Scientist: The target is an autophagy-related protein from Virus NIOZ-UU159: MTDFKIKVNYGDRIKESKKVLDKYPDRVPVIVSKANNCDLKVIDKSKFLVPKITKLAELICIIRKRIKLEPDRAIFIFINNVLPPNTSTIGELYEEHKDLDGFLYVTYNSESVFG

The starting design is a 94-residue minibinder: SELQQESYQVIDEINDLMTEYRNRLRRLDRELHREFKRVLDEFRPEIPKIVELMDKNKDDPRKLRRYLRQLKRIKREVARQYRRFMRKYRRKHQ

This is the structural model for those sequences.
């Protein structure tokens, strides 16, 4: 269970996601977190409001910058334990993988194997 | 309230089960996975509606317990649908 789900109950999470989706219809709310037992740095900002047309590759670049990842270090993005194509848009991933609370949960890992 | 907090926890459990079952089917048969997702997507709108009703009736423990039971039924139905799709999978690959 992610830190956001630990600290904020479902009722407050769904109210928050509905509010931002209503106000920003071209964007989706995204939670970014580090995988457990991963040696990457913890990201300094976990909550993002991402344009639907954003490609996953672009979000990966943002994450790399925020965790100050060395250019020669690999990073892998998991959504619901699936490694999606880098060419997928965040809007497509949201519709396929959105949580019941209306957020898209994105996990970054140093390894390509979930777990 | 305690009943509302218990209900929120059940909703998170439903989401975890939906994710787990979808991933298992996705690895086995992409077509059956797509059908299963369509079935699960029929349950998705019911959950926020139940939460809204709980908010409106927060002072009525009898109604709150009824809504909690509805969420638990959805959880059981998700599992029941997964077992149905696993039977389809096994027959298809017999």
């Amino acid at each position: 269970m992610t830190d956001f789900k630990i600290k904020v109950n479902y009722g407050d999470r769904i109210k928050e996601s509905k509010k931002v989706l209503d106000k920003y219809p071209d964007r989706v709310p995204v939670i970014v977190s580090k995988a457990n037992n991963c040696d990457l740095k913890v990201i300094d900002k976990s909550k993002f409001l991402v344009p639907k047309i954003t490609k996953l590759a672009e979000l990966i670049c943002i994450i790399r910058k925020r965790i100050k990842l060395e250019p020669d270090r690999a990073i892998f993005i998991f959504i619901n334990n699936v490694l999606p194509p880098n060419t997928s848009t965040i809007g497509e991933l949201y519709e396929e993988h959105k949580d019941l609370d209306g957020f898209l949960y994105v996990t970054y890992n140093s390894e390509s194997v979930f777990g | 309230s305690e009943l509302q907090q218990e209900s929120y926890q059940v909703i998170d459990e439903i989401n975890d089960l939906m994710t787990e079952y979808r991933n298992r089917l996705r690895r086995l048969d992409r077509e059956l996975h797509r059908e299963f997702k369509r079935v699960l997507d029929e349950f998705r709108p019911e959950i926020p509606k139940i939460v809204e009703l709980m908010d409106k009736n927060k002072d009525d423990p009898r109604k709150l317990r009824r809504y909690l039971r509805q969420l638990k039924r959805i959880k059981r139905e998700v599992a029941r649908q997964y077992r149905r799709f696993m039977r389809k999978y096994r027959r298809k690959h017999q």

How does it sit?

Colleague: The structures and binding effects here are all computational predictions, with no experimental measurements behind them. Two binder helices face the target. From the first, Y8 and I11 rest on target Y10, while I11, I14, N15 and M18 gather around target loop residue L100. The second adds R44, I47 and V51 to this patch. Salt bridges link binder D12, E52 and D55 to target R13, K18 and K15 respectively, and binder R22 and R26 to target E96.

Scientist: Binder N23 hydrogen-bonds to the target's N80 backbone, and R26 pairs with target E96. Does N23A+R26Y give better affinity than the starting design?

Colleague: No, predicted affinity is much poorer. A23 only grazes the target, Y26 lies on target V82, and binder M18 leaves target L100. The new ring contact apparently cannot cover these losses.

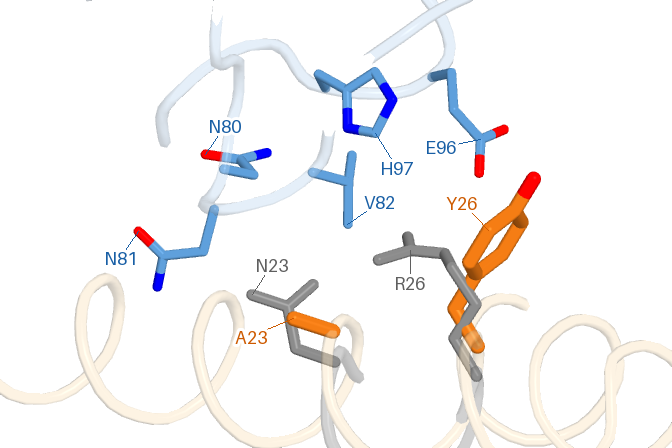
N23A+R26Y near target N80, V82 and E96, with old side chains gray, new ones orange and target residues blue. Here and below, any dashes link polar atoms that lie close in one sampled model; the text follows the consensus of the predictions, so the two can differ.

Scientist: Binder N15 hydrogen-bonds to target D99 and the L100 backbone. Tell me what N15A+N23A does to affinity.

Colleague: It raises predicted affinity, so this becomes the parent sequence. A15 still rests on target L100, A23 has no steady contact, and R26 loses its salt bridge. Alanine favors helices and costs less to bury than an amide, which may outweigh the lost bonds, though neither mutation is isolated.

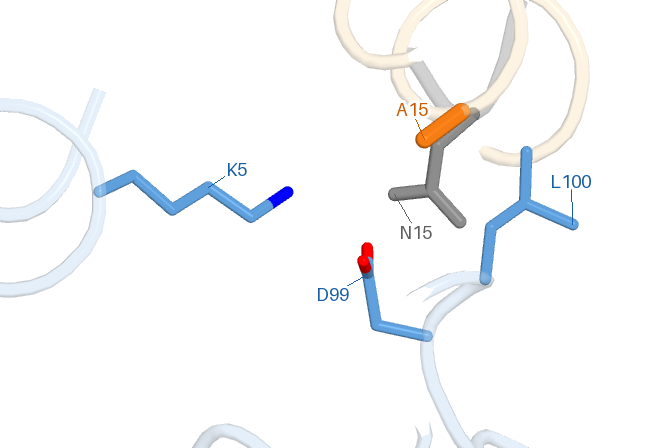
N15A beside target D99 and L100.

Scientist: Binder D12 and E52 pair with target R13 and K18. Will D12Y+E52W let the binder engage more strongly?

Colleague: No, far less strongly in the prediction, with no reliable placement. Both aromatics remove a negative charge facing a positive one, a plausible cause.

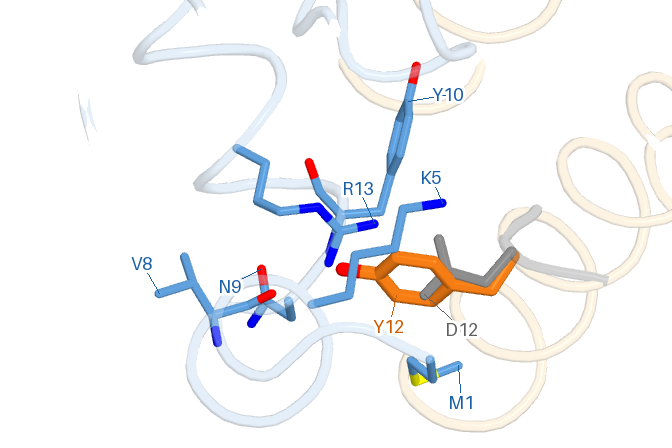
D12Y near target Y10 and R13, overlaid on the parent's pose.

Scientist: Binder R34 has no steady target contact. Does D12Y+R34K reduce affinity?

Colleague: Yes, predicted affinity drops sharply, and the pose is again uncertain. Since R34K is a mild change away from the contacts, suspicion falls on D12Y.

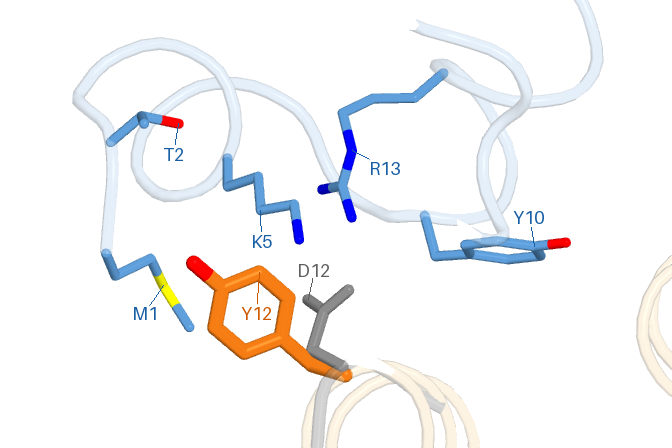
D12Y near target K5 and R13, superimposed on the parent's pose.

Scientist: Binder I11 leans on target Y10, and T19 on target N80. Can I11A+T19S out-bind the parent sequence?

Colleague: No, it is predicted to fall far short. A11 still meets target Y10, but S19 hardly reaches target N80, and binder I47 slips off Y10. Shrinking both side chains probably loosens the packing.

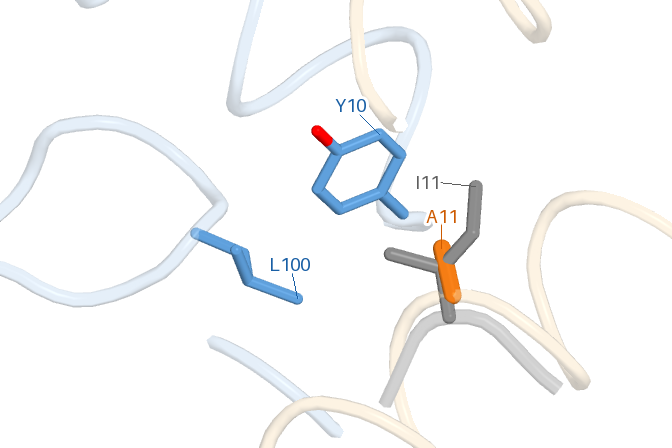
I11A beside target Y10 and L100.

Scientist: Binder D12 pairs with target R13, while R22 binds both the side chain and backbone of target E96. Does D12R+R22K give better affinity?

Colleague: No, much poorer predicted affinity, without a dependable pose. Arginine at 12 would face another arginine, and lysine may not reproduce R22's double grip.

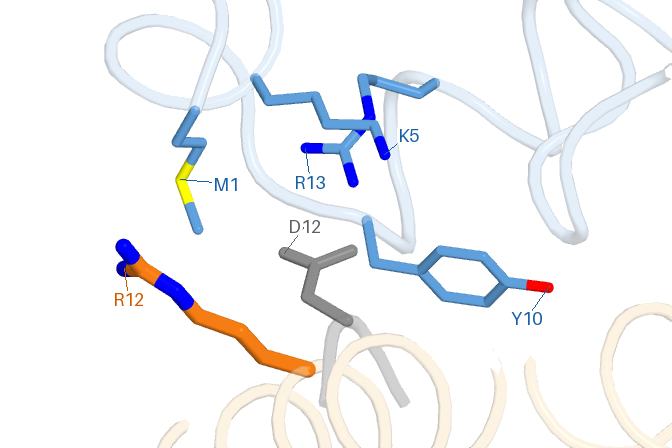
D12R near target K5 and R13.

Scientist: Binder R44 touches target K98 and L100 and bonds to the loop backbone there. What does D12E+R44E do to affinity?

Colleague: It greatly lowers predicted affinity. E12 keeps the bridge to target R13 and reaches target M1, but E44 retains only the L100 contact. Glutamate cannot donate arginine's hydrogen bonds, so position 44 is the likelier cause.

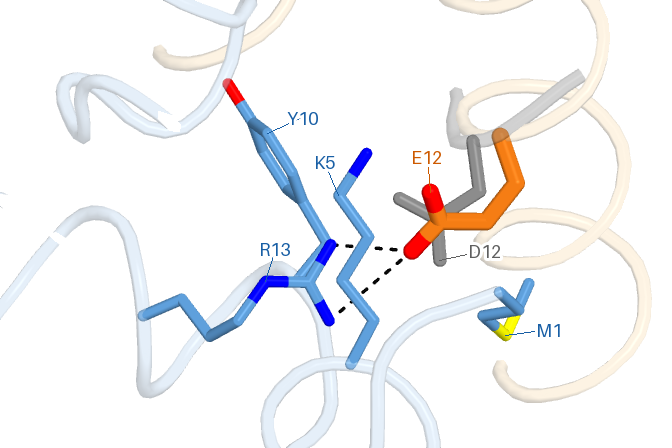
D12E beside target M1 and R13.

Scientist: Binder A15 touches target L100, and T19 touches target N80. Will A15V+T19I strengthen engagement?

Colleague: No, modelled binding is far weaker. Both new residues keep those partners, yet binder I14 and M18 lose target L100, and R22 loses its backbone bond. The extra bulk may prop the helix away.

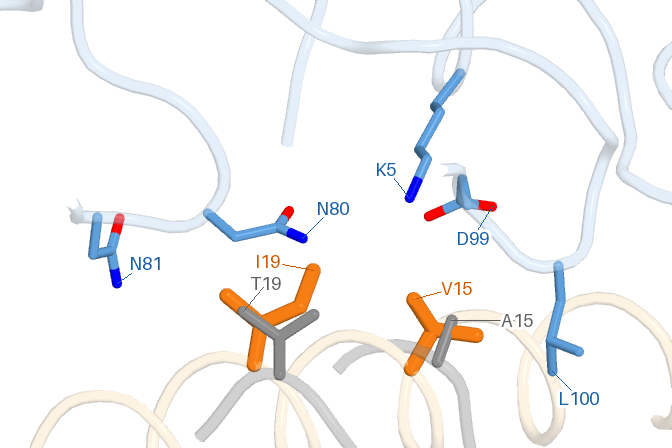
A15V+T19I near target N80, D99 and L100.

Scientist: Returning to binder I11 and T19, against target Y10 and N80, does I11V+T19H reduce affinity?

Colleague: No, predicted affinity seems steady, and the parent sequence stays. V11 contacts target Y10 and L100, and H19 hydrogen-bonds to target N80 and D99. Binder I47 and P48 lose contacts, so gains and losses may cancel.

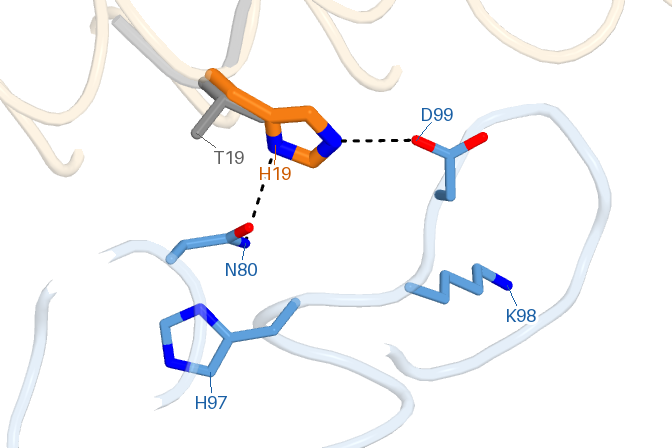
T19H beside target N80 and D99.

Scientist: Binder I11 sits on target Y10, and M18 on target L100. Can I11W+M18W out-bind the parent sequence?

Colleague: No, it falls far short in the prediction and finds no convincing pose. Two tryptophans probably overfill this patch.

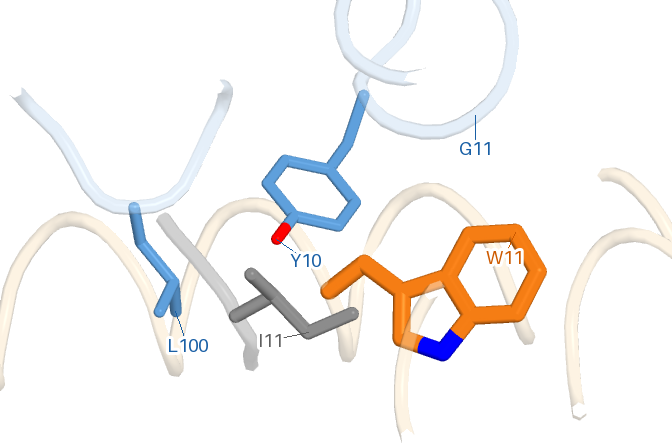
I11W near target Y10, G11 and L100.

Scientist: Binder K37 lies against target E96, and P48 against target I14. Does K37Q+P48W improve affinity?

Colleague: No, predicted affinity is poorer. Q37 bonds to the target's E96 backbone and W48 covers target I14 and K18, but R22 loses both links to E96. The new contacts may come at the price of a shifted fit.

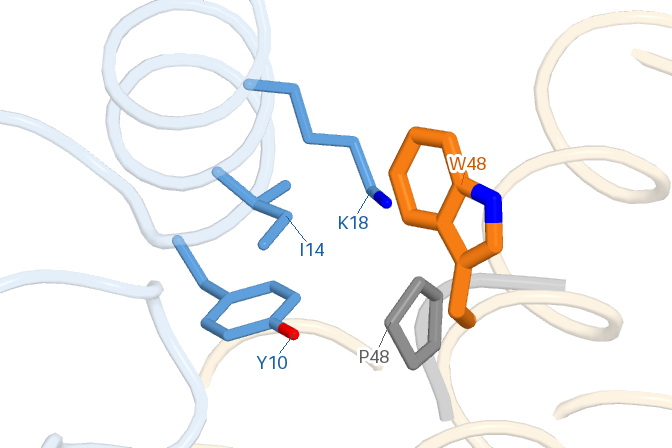
P48W beside target I14 and K18.

Scientist: Binder R22 grips target E96, while R26 now only brushes that area. Tell me what R22K+R26N does.

Colleague: It lowers predicted affinity. K22 makes no lasting contact, and N26 just skims target V82. Positive charge alone seems insufficient at 22; arginine's reach and multiple hydrogen-bond donors may matter.

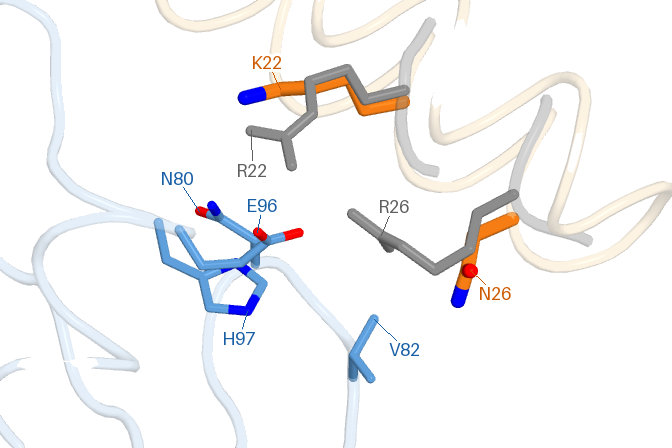
R22K+R26N near target V82 and E96.

Scientist: Binder I47 touches target Y10 and L100, and R26 is only lightly engaged. Will R26K+I47L bind more strongly?

Colleague: No, less strongly, as modelled. K26 scarcely meets target E96, and L47 keeps target L100 but loses Y10. Leucine's different branching may fit less well, though either mutation could be responsible.

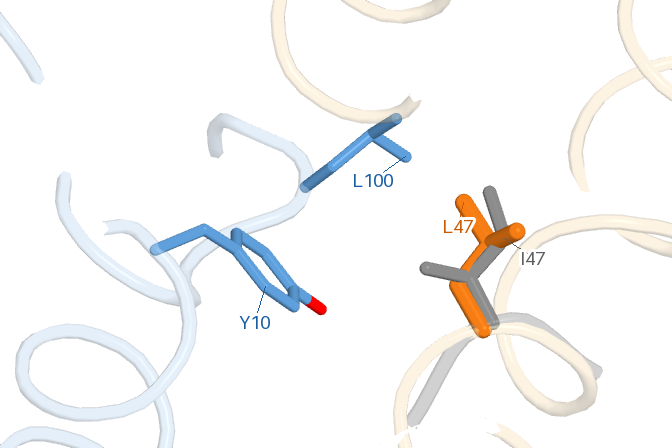
I47L beside target Y10 and L100.

Scientist: Binder R22 and E52 pair with target E96 and K18. Does R22Y+E52D reduce affinity?

Colleague: Yes, predicted affinity decreases. Y22 finds no stable partner, and the shorter D52 hardly reaches target K18. Losing both salt bridges is the likely reason.

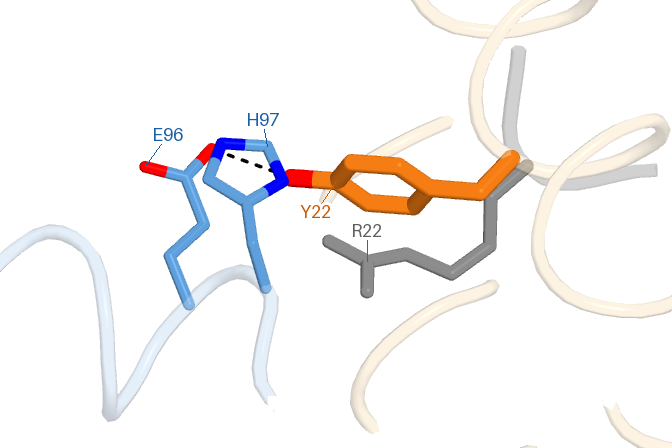
R22Y near target E96 and H97.

Scientist: Binder Q5 grazes target N9, and P48 rests on target I14. Can Q5N+P48L out-bind the parent sequence?

Colleague: Yes, it is predicted to, and it becomes the new parent sequence. N5 remains marginal and L48 rests on target I14, while binder I47 loses target Y10 and D55 loses its salt bridge. The contacts don't explain the gain. Replacing proline with leucine may steady the helix and offer a better nonpolar surface, but Q5N could contribute too.

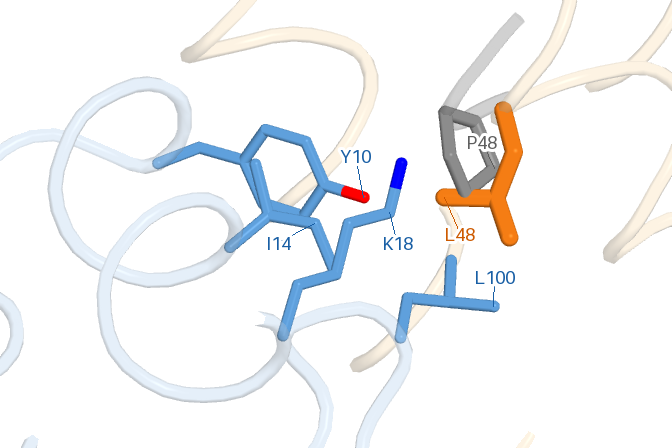
P48L beside target I14 and K18.

Scientist: Binder K37 touches target E96, and R44 lies along target K98 and L100, bonding to the D99 backbone. Does K37R+R44Q give better affinity?

Colleague: No, predicted affinity is far poorer. R37 barely reaches target E96, Q44 keeps only target L100, and binder I11 and I14 come off L100. R26 regains its salt bridge, but R44's hold on the loop may matter more.

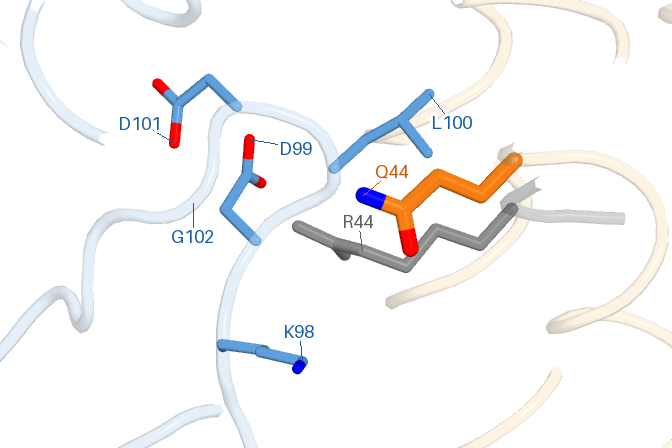
R44Q near target K98, D99 and L100.

Scientist: Binder I11 contacts target Y10 and L100, and D12 pairs with target R13, close to the like-charged target D99. What does I11Y+D12V do to affinity?

Colleague: It lowers predicted affinity steeply, leaving the placement unresolved. Tyrosine may crowd the patch, while valine gives up the salt bridge.

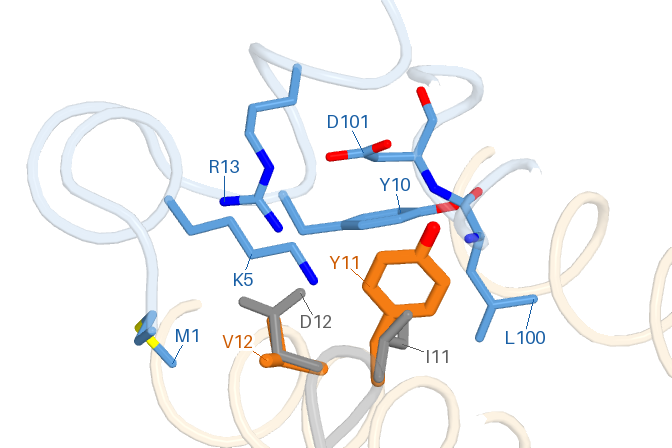
I11Y+D12V near target Y10, R13 and L100, overlaid on the parent's pose.

Scientist: Binder A15 sits against target L100, and D55 now only brushes target K15. Will A15Y+D55W strengthen engagement?

Colleague: No, predicted binding is far weaker, with no trustworthy pose. Position 15 probably lacks room for a ring, although D55W may share the blame.

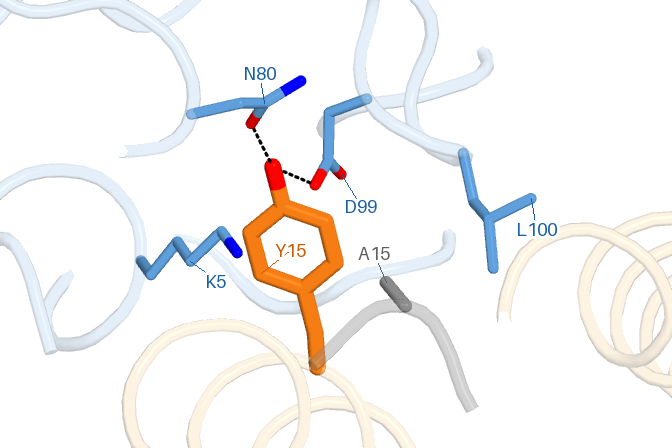
A15Y near target D99 and L100.

Scientist: Which design comes out best overall?

Colleague: The one carrying Q5N+N15A+N23A+P48L, predicted to bind far better than the start, with a confidently modelled interface: SELQNESYQVIDEIADLMTEYRARLRRLDRELHREFKRVLDEFRPEILKIVELMDKNKDDPRKLRRYLRQLKRIKREVARQYRRFMRKYRRKHQ

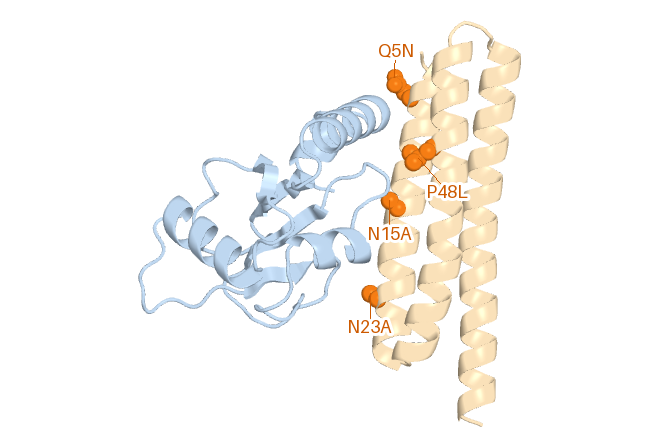
The final complex, with the target pale blue, the binder pale orange and the changed side chains as orange spheres.

Scientist: So what does this target want from a binder?

Colleague: The predictions favor snug nonpolar packing around target Y10 and L100, supplied by binder Y8, I11, I14, A15, M18, I47 and V51. They favor a medium, branched side chain at binder position 11, alanine at 15, and leucine at 48 against target I14. Around that patch, they favor binder D12 facing target R13, R22 holding target E96, and R44 bonding to the target's D99 backbone. The best design does without the polar contacts of binder N15, N23 and D55.

They disfavor aromatics at binder positions 11, 12 and 15, and replacing either R22 or R44. Because the mutations all come in pairs, each single-position preference remains an inference.